# Designing a minibinder for a Bacillota nucleotidyltransferase domain protein

The target is a polymerase beta nucleotidyltransferase domain-containing protein from Bacillota.

Target sequence: MIRASGDFEEIFGVHAAQMLEICRAIKALPDVEKIVLFGSFAKGNAKKQSDIDLAVFFDASDARLLRQYRQLARICVNATLDIQVQPFHTYELATPCGIIEEIEAYGLELCP

Starting minibinder: MKEKEKWKREFENFIIETEKIIQKLMSKSDNGELQKLYEEFKDALERFYNSDDSDGLIDEIESILDELEEALE

Predicted structure:
Amino acid sequence: MIRASGDFEEIFGVHAAQMLEICRAIKALPDVEKIVLFGSFAKGNAKKQSDIDLAVFFDASDARLLRQYRQLARICVNATLDIQVQPFHTYELATPCGIIEEIEAYGLELCP
Amino acid sequence: MKEKEKWKREFENFIIETEKIIQKLMSKSDNGELQKLYEEFKDALERFYNSDDSDGLIDEIESILDELEEALE
Repeated sequence: MIRASGDFEEIFGVHAAQMLEICRAIKALPDVEKIVLFGSFAKGNAKKQSDIDLAVFFDASDARLLRQYRQLARICVNATLDIQVQPFHTYELATPCGIIEEIEAYGLELCP
Repeated sequence: MKEKEKWKREFENFIIETEKIIQKLMSKSDNGELQKLYEEFKDALERFYNSDDSDGLIDEIESILDELEEALE
């Protein structure tokens, strides 16, 4: 089950303020329903060089998803942090396989 | 320099996810325009991966993606 994240400072340390800014920018995109942290930062075993893994769930038509993902990628590439972002339709949460299984097990929802 | 290498890595991830989106849409559509645009996209990607200096190729790829979005609407 995806759980709400705790303090960003606990998760991201010195990067907390920047991560909040990035997450708010992502939430400002149309049709964003959920931002979920997964990977090593969500497990609590991130190292200093670890990537930040985000899954972004859109409640958008297939046609709009390409446009929304292009905007999401621009936000992430402009960040100084190394963010690995993957887009999903929200309905993919109903079919747990691959990354969705990982997200269901220990994913942390950011900026709910 | 580091910015360009970070951009290239982020761009590769963007490309992988973009291809998944386009392939899903093509499996639901019998649209020859989408097929041709996707083939142009793949051709531009191949040239990008074979080149170290690719600003013009990035512009071309962005233009193809603009056409794909328009064709989907």

Every structure and every change in binding described here is a computational prediction, not a measurement.

1. What does L65V do to the starting design? The binder's L65, in helix 3, rests against the target's R70. The substitution is strongly disfavored by the calculation, which finds no reliable way to seat the variant on the target. Valine is shorter than leucine and less comfortable in a helix, so it may both fall short of R70 and unsettle helix 3.

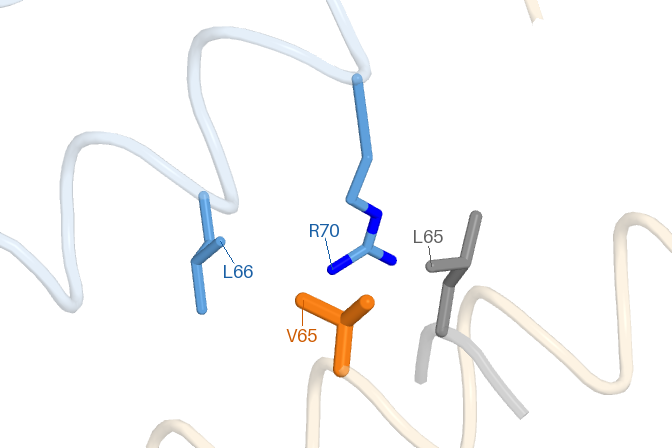
L65V beside target residues L66 and R70, with the old side chain in gray, the new one in orange and the target's residues in blue. Throughout, dashed lines are the polar contacts of just the one model drawn; only those that persist from model to model count as bonds in the text.

2. How does the binder respond to L72R? L72 sits at the end of helix 3, against the target's A63. The variant ranks far worse than the starting design, and leucine stays. Its placement is too uncertain to show new contacts, but the methyl group of A63 offers nothing to a charged side chain, which is a plausible source of trouble.

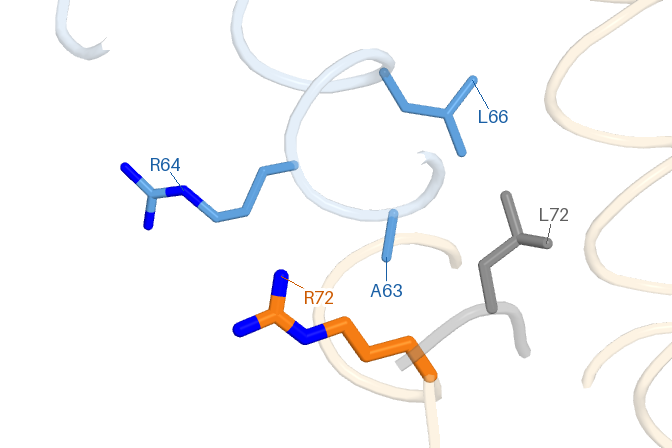
L72R, shown with the target's A63, R64 and L66.

3. What about L72F, which puts an aromatic ring in place of the same leucine next to the target's A63? This is predicted to be tolerated, with no real gain, and is not carried forward. The ring only grazes target residues A63 and L66. Elsewhere, binder I21 and I22 gain contacts with target D62 and L66 respectively, while binder E62 loses its backbone hydrogen bond to target R70. These shifts may cancel out.

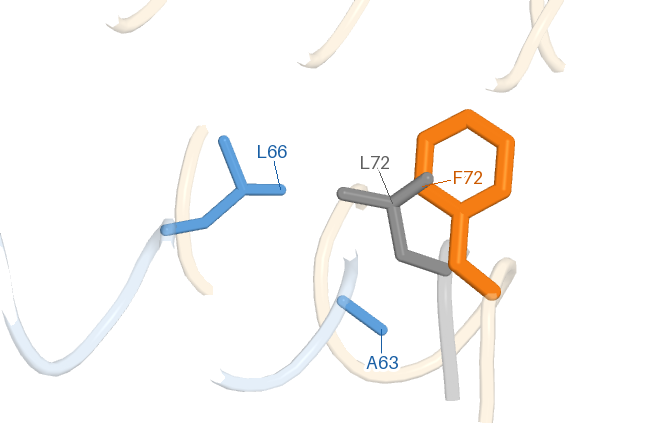
L72F near A63 and L66 of the target.

4. And if L72P replaces that leucine, the neighbor of target A63, with proline? The result is computed to be highly unfavorable, with no trustworthy bound arrangement, so the starting design remains the current lead. Proline lacks a backbone hydrogen-bond donor and may distort the end of the helix. Together, the substitutions here suggest a preference for a nonpolar residue that is compatible with a helix.

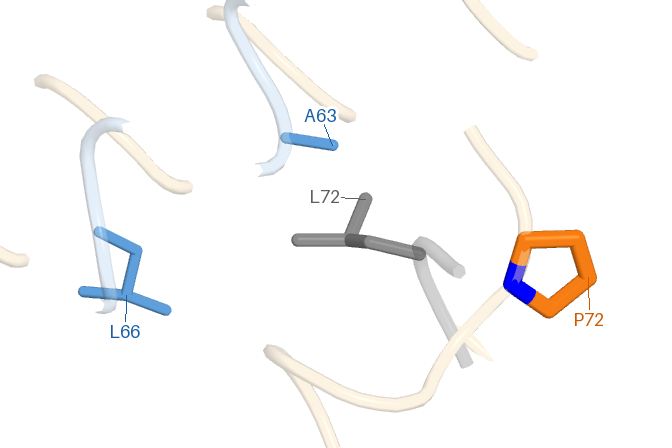
L72P laid onto the earlier design's pose, with target residues A63 and L66.

5. In helix 1, what is the effect of R9Y? The binder's R9 forms a salt bridge with the target's D82. The variant ranks about level with the current lead, which keeps its arginine. Tyrosine gives up the bridge and just brushes target D51 and Q84, so this particular charge pair appears to be dispensable.

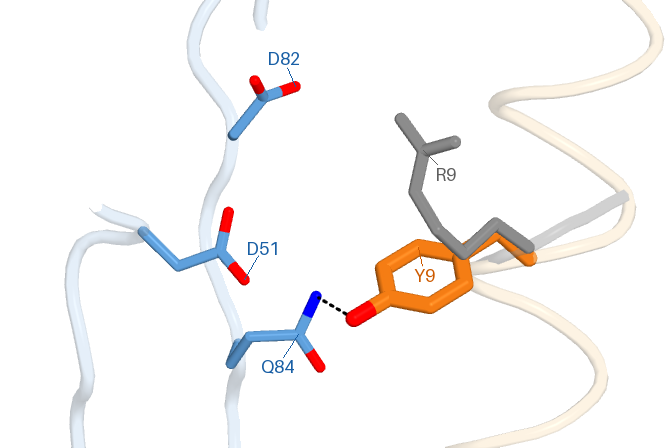
R9Y with the target's D51, D82 and Q84.

6. What happens with E69L? In helix 3, the binder's E69 lies against target L66, R67 and R70 and makes a salt bridge to R70. Leucine is predicted to be severely damaging and is dropped. No dependable complex emerges. The likely problem is that leucine offers hydrocarbon surface but no negative charge to complement the target's arginines.

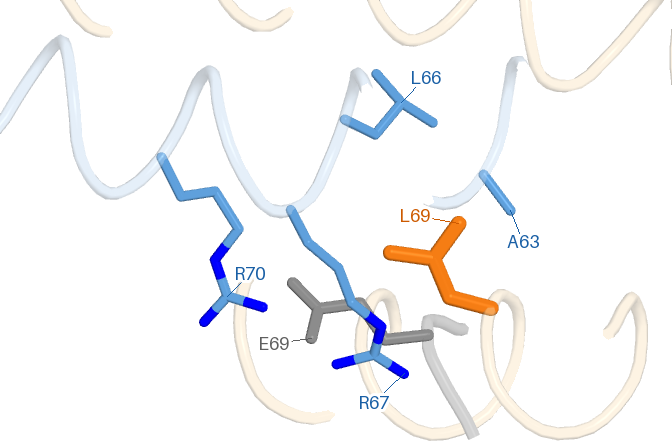
E69L among target residues A63, L66, R67 and R70.

7. How do E17R, D66Y and E69D fare together? Binder E17, in helix 1, touches target Y69, Q86 and P87. In helix 3, D66 and E69 each pair with target R70, and E69 also lies along target L66 and R67. The combination ranks far worse and is discarded. The variant cannot be placed with confidence, and although removing one acid near R70 and shortening another could be costly, this round cannot single out a culprit.

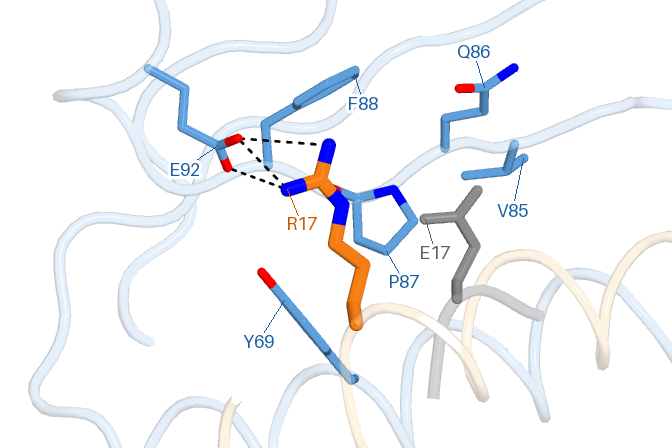
E17R with the target's Y69, V85, Q86, P87, F88 and E92.

8. What does E17I do on its own? It replaces the binder glutamate lying against target Y69, Q86 and P87. The calculation favors it, and the variant becomes the current lead. Isoleucine keeps the contacts with Y69 and P87 but not Q86, while binder E10 slips away from target V77. The tyrosine and proline rings probably suit a compact nonpolar neighbor better than a carboxylate, which is costly to pull out of water.

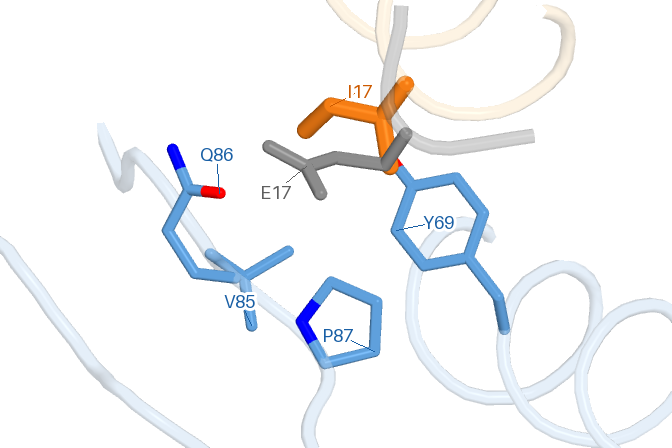
E17I beside target residues Y69, V85, Q86 and P87.

9. What comes of F14N, an exchange of a large ring for a small amide? The binder's F14, in helix 1, contacts target Y69, R70 and A73. The substitution is predicted to be advantageous and joins E17I in the current lead. N14 touches Y69 and hydrogen-bonds to it, a specific interaction that may be worth more here than bulk. The helix also resettles: binder I21 takes over target P87 from I17, binder K24 forms a salt bridge with target E92, and binder L25 reaches target L65.

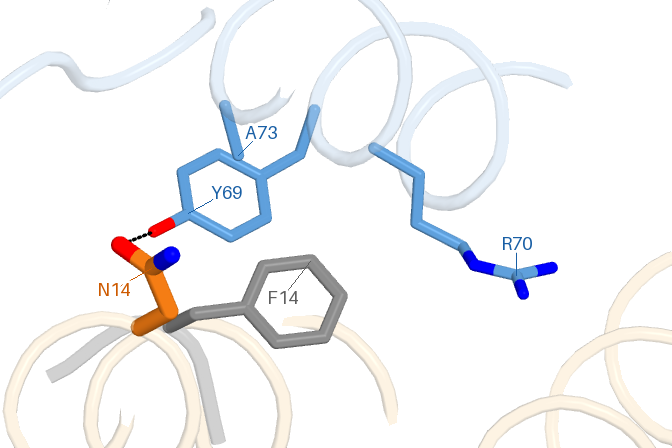
F14N with Y69, R70 and A73 of the target.

10. How does I17W compare? In the current lead, the binder's I17 touches only the target's Y69. Tryptophan ranks worse, so isoleucine stays. The large ring spans target Y69, Q86 and P87, and binder E10, N14 and K24 pick up contacts, but those just gained by I21, K24 and L25 disappear. The added bulk may push helix 1 into a less suitable position, and touching more of the target is evidently no guarantee of improvement.

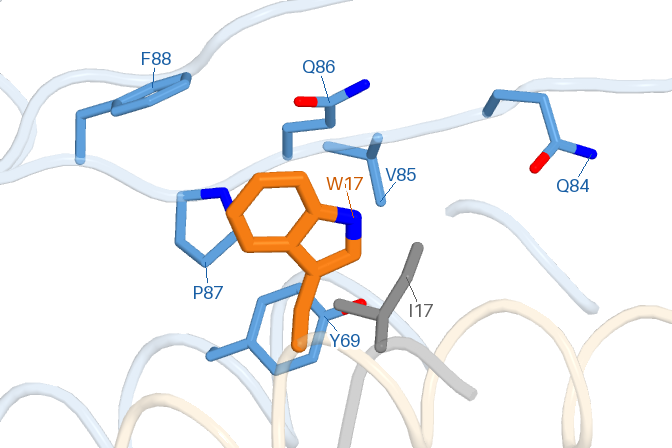
I17W alongside target residues Y69, Q84, V85, Q86, P87 and F88.

11. What if E69D is made alone, keeping the charge on a shorter side chain? Binder E69 now lies against target L66, R67 and R70, with salt bridges to R67 and R70. The substitution is computed to be unfavorable and is not kept. Aspartate still touches L66 and R67 and pairs with R70, but the bridge to R67 is gone, and contacts shift along helix 1 too. Read with round 6, this suggests that the position needs reach as well as charge.

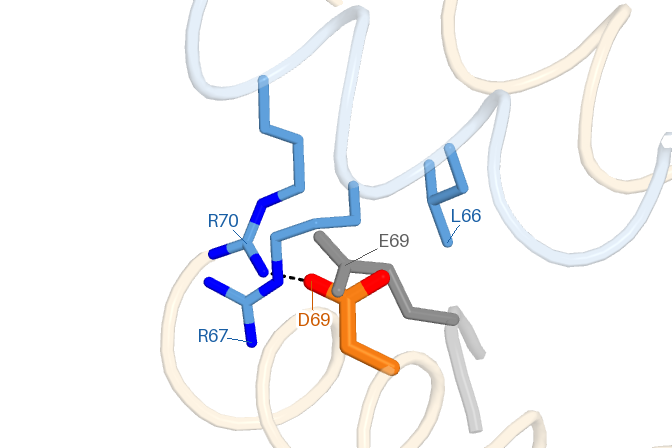
E69D next to the target's L66, R67 and R70.

12. Where does L25I leave the design? The binder's L25, late in helix 1, contacts target D62 and L65. This variant ranks better and takes over as the current lead. Isoleucine meets target D62, A63 and L66, while binder E10, N14 and I17 settle against target V77, A73 and P87 respectively. Binder I21 leaves P87, and K24 loses its bridge to target E92. Moving the side chain's branch point seems to improve how the whole helix sits.

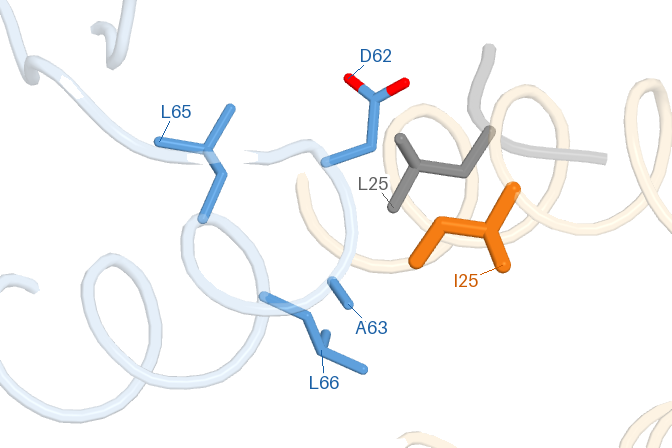
L25I with target residues D62, A63, L65 and L66.

13. What is the combined effect of E10H, I21M and D66A? Binder E10 touches target V77 and lies near the like charge of D82, binder I21 nestles against target L65, L66 and Y69, and binder D66 pairs with target R70. The set is disfavored by the calculation and left behind. Histidine contacts target C76 and V77, and methionine keeps isoleucine's partners, but alanine hardly reaches R70. Binder E69 also loses its contact with target L66 and its bridge to R67. A looser helix 3 is a reasonable explanation, though no substitution is tested alone.

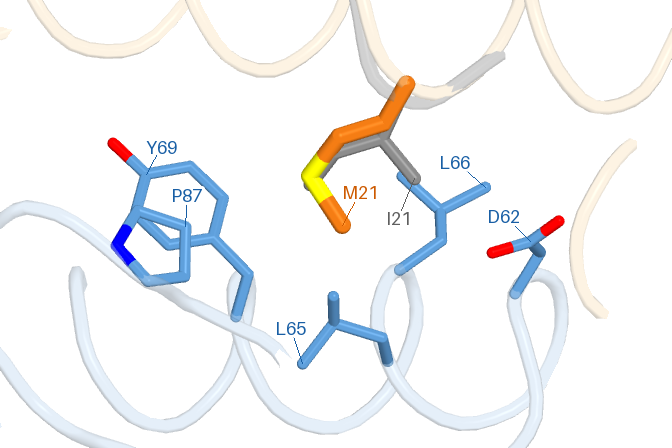
I21M amid the target's D62, L65, L66, Y69 and P87.

14. How does I21W play out, at the binder isoleucine that meets target L65, L66 and Y69? It is predicted to be very damaging, and I21 is retained. Tryptophan keeps L65 and reaches target H89, but lets go of L66 and Y69. Binder N14 loses its hydrogen bond to Y69, and binder K24 comes away from target D62, salt bridge included. The ring is probably too large for this patch and displaces its neighbors.

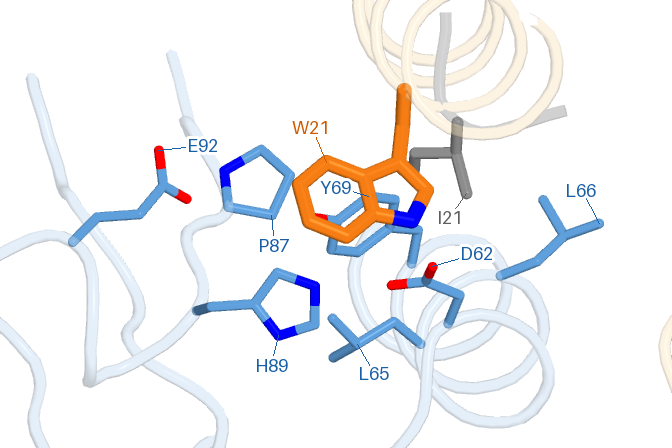
I21W with target residues D62, L65, L66, Y69, P87, H89 and E92.

15. What follows from E10Y? The binder's E10 rests on target V77, close to the negatively charged D82. Tyrosine ranks far worse, leaving the current lead unchanged. It lies along target A73, R74 and V77, while binder I22 and I25 both lose touch with target L66. Removing the repulsion is apparently not enough, perhaps because fitting the ring tilts the far end of helix 1 away.

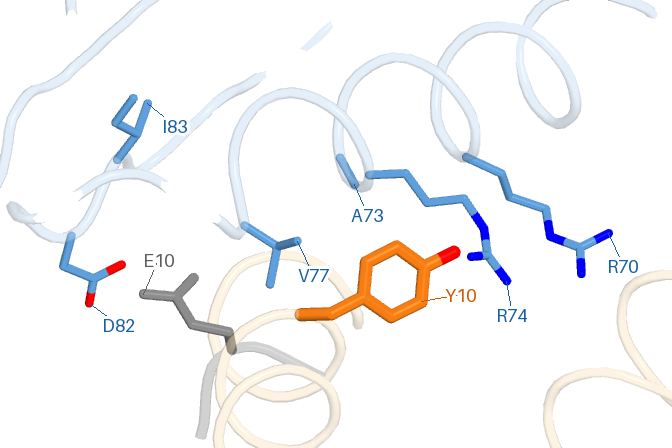
E10Y near the target's R70, A73, R74, V77, D82 and I83.

16. What do E10R, N13R and Q23S do as a group? All are in helix 1, where E10 touches target V77 near D82, and N13 and Q23 have no lasting target contact in the current lead. The group is computed to be favorable, and all three are carried forward. R10 lies against V77 and D82, forms a salt bridge with D82 and hydrogen-bonds to the target backbone at V77 and A79. R13 also pairs with D82, bonds to the backbone of target I83 and touches Q84. S23 finds no partner, and binder N14 and I25 lose their packing against target Y69 and L66 respectively. Turning repulsion into attraction around D82 is the likely benefit, but no single substitution can take the credit.

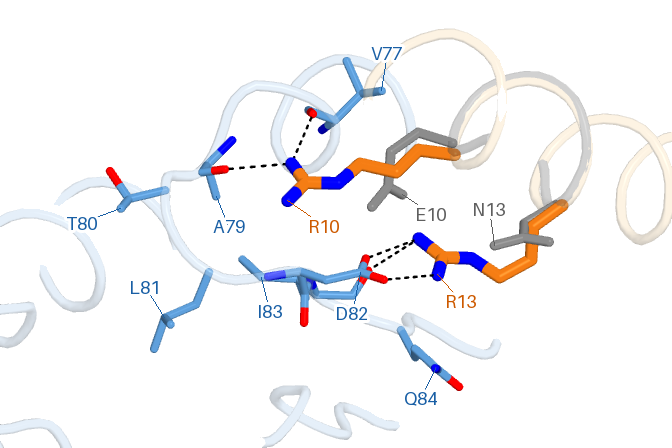
E10R and N13R with target residues V77, A79, T80, L81, D82, I83 and Q84.

17. What does I22L bring? The binder's I22, in helix 1, leans on the target's L66. The calculation has no clear preference, so isoleucine stays. Leucine makes the same contact, which suggests that either nonpolar shape will serve.

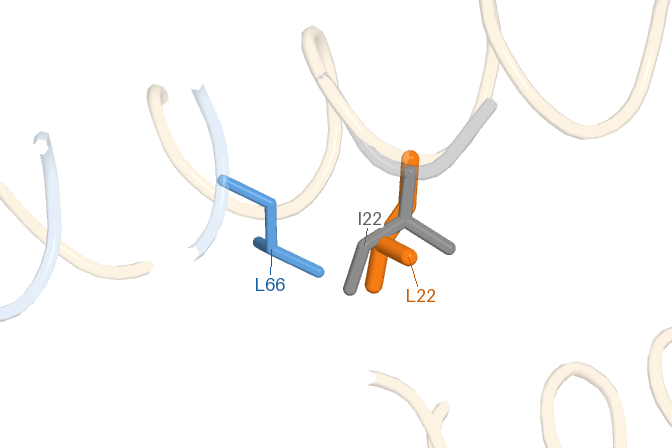
I22L beside the target's L66.

18. How does the design take I61L? The binder's I61 is in helix 3 and makes no persistent contact with the target. The variant ranks about the same and is not adopted. Leucine does not engage the target either, and so conservative an exchange probably leaves the binder's fold as it was.

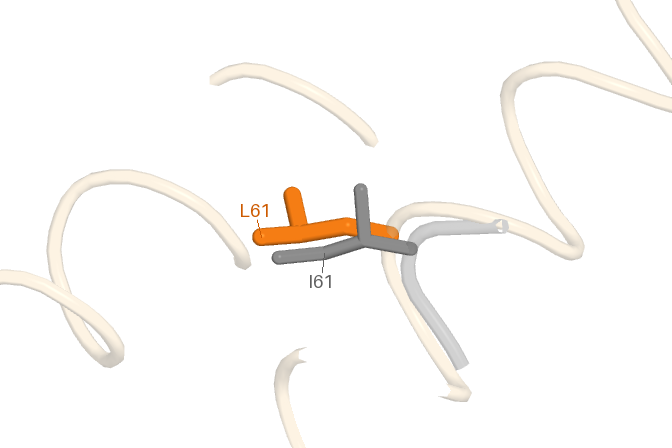
I61L, with no target residue near enough to be drawn.

19. What about reversing a charge with K20E? The binder's K20, in helix 1, has no regular partner on the target. The reversal is predicted to be tolerated without benefit, and lysine is kept. Glutamate finds no partner either, which may be why the sign of the charge matters little here.

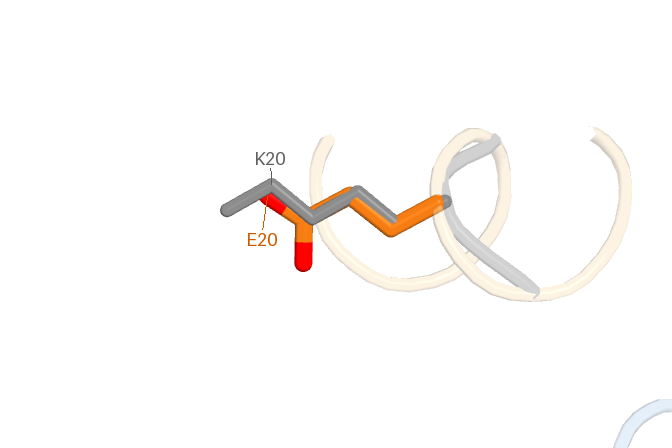
K20E, with no target residue within drawing range.

The best design overall is the one from round 16, carrying E10R, N13R, F14N, E17I, Q23S and L25I. It ranks far better than the starting design, and its interface is predicted with confidence.

Final minibinder: MKEKEKWKRRFERNIIITEKIISKIMSKSDNGELQKLYEEFKDALERFYNSDDSDGLIDEIESILDELEEALE

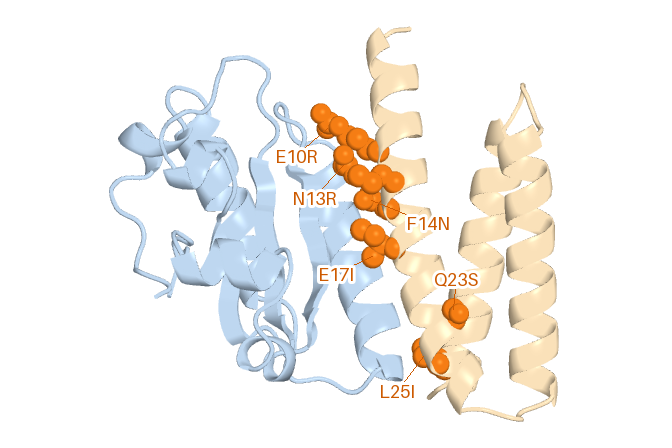
The whole final complex, with the target in pale blue, the binder in pale orange and the side chains that differ from the start as orange spheres.

So what does this target want from a binder? Along helix 1, the predictions favor positive charge facing the target's D82 loop. Arginines at binder positions 10 and 13, introduced together, reach both that acid and the nearby backbone. Next comes a small hydrogen-bonding residue at 14, facing target Y69, and then compact nonpolar side chains at 17, 21 and 25. Isoleucine is the preferred choice among those tried at each, following the target surface from P87 and Y69 past L65 and L66 to D62, where binder K24 and K28 add salt bridges.

Along helix 3, the predictions favor keeping acids opposite the target's R67, R70 and R74. Binder E62, D66 and E69 supply them, with the clearest evidence for a full-length glutamate at 69. Leucine is preferred to valine at binder position 65, and either leucine or phenylalanine suits 72.

The calculations argue against tryptophan at binder positions 17 and 21, tyrosine at 10, a shortened or uncharged side chain at 69, and arginine or proline at 72. The substitutions tried at 9, 20, 22 and 61 make little predicted difference, so those positions look like the places with room to vary.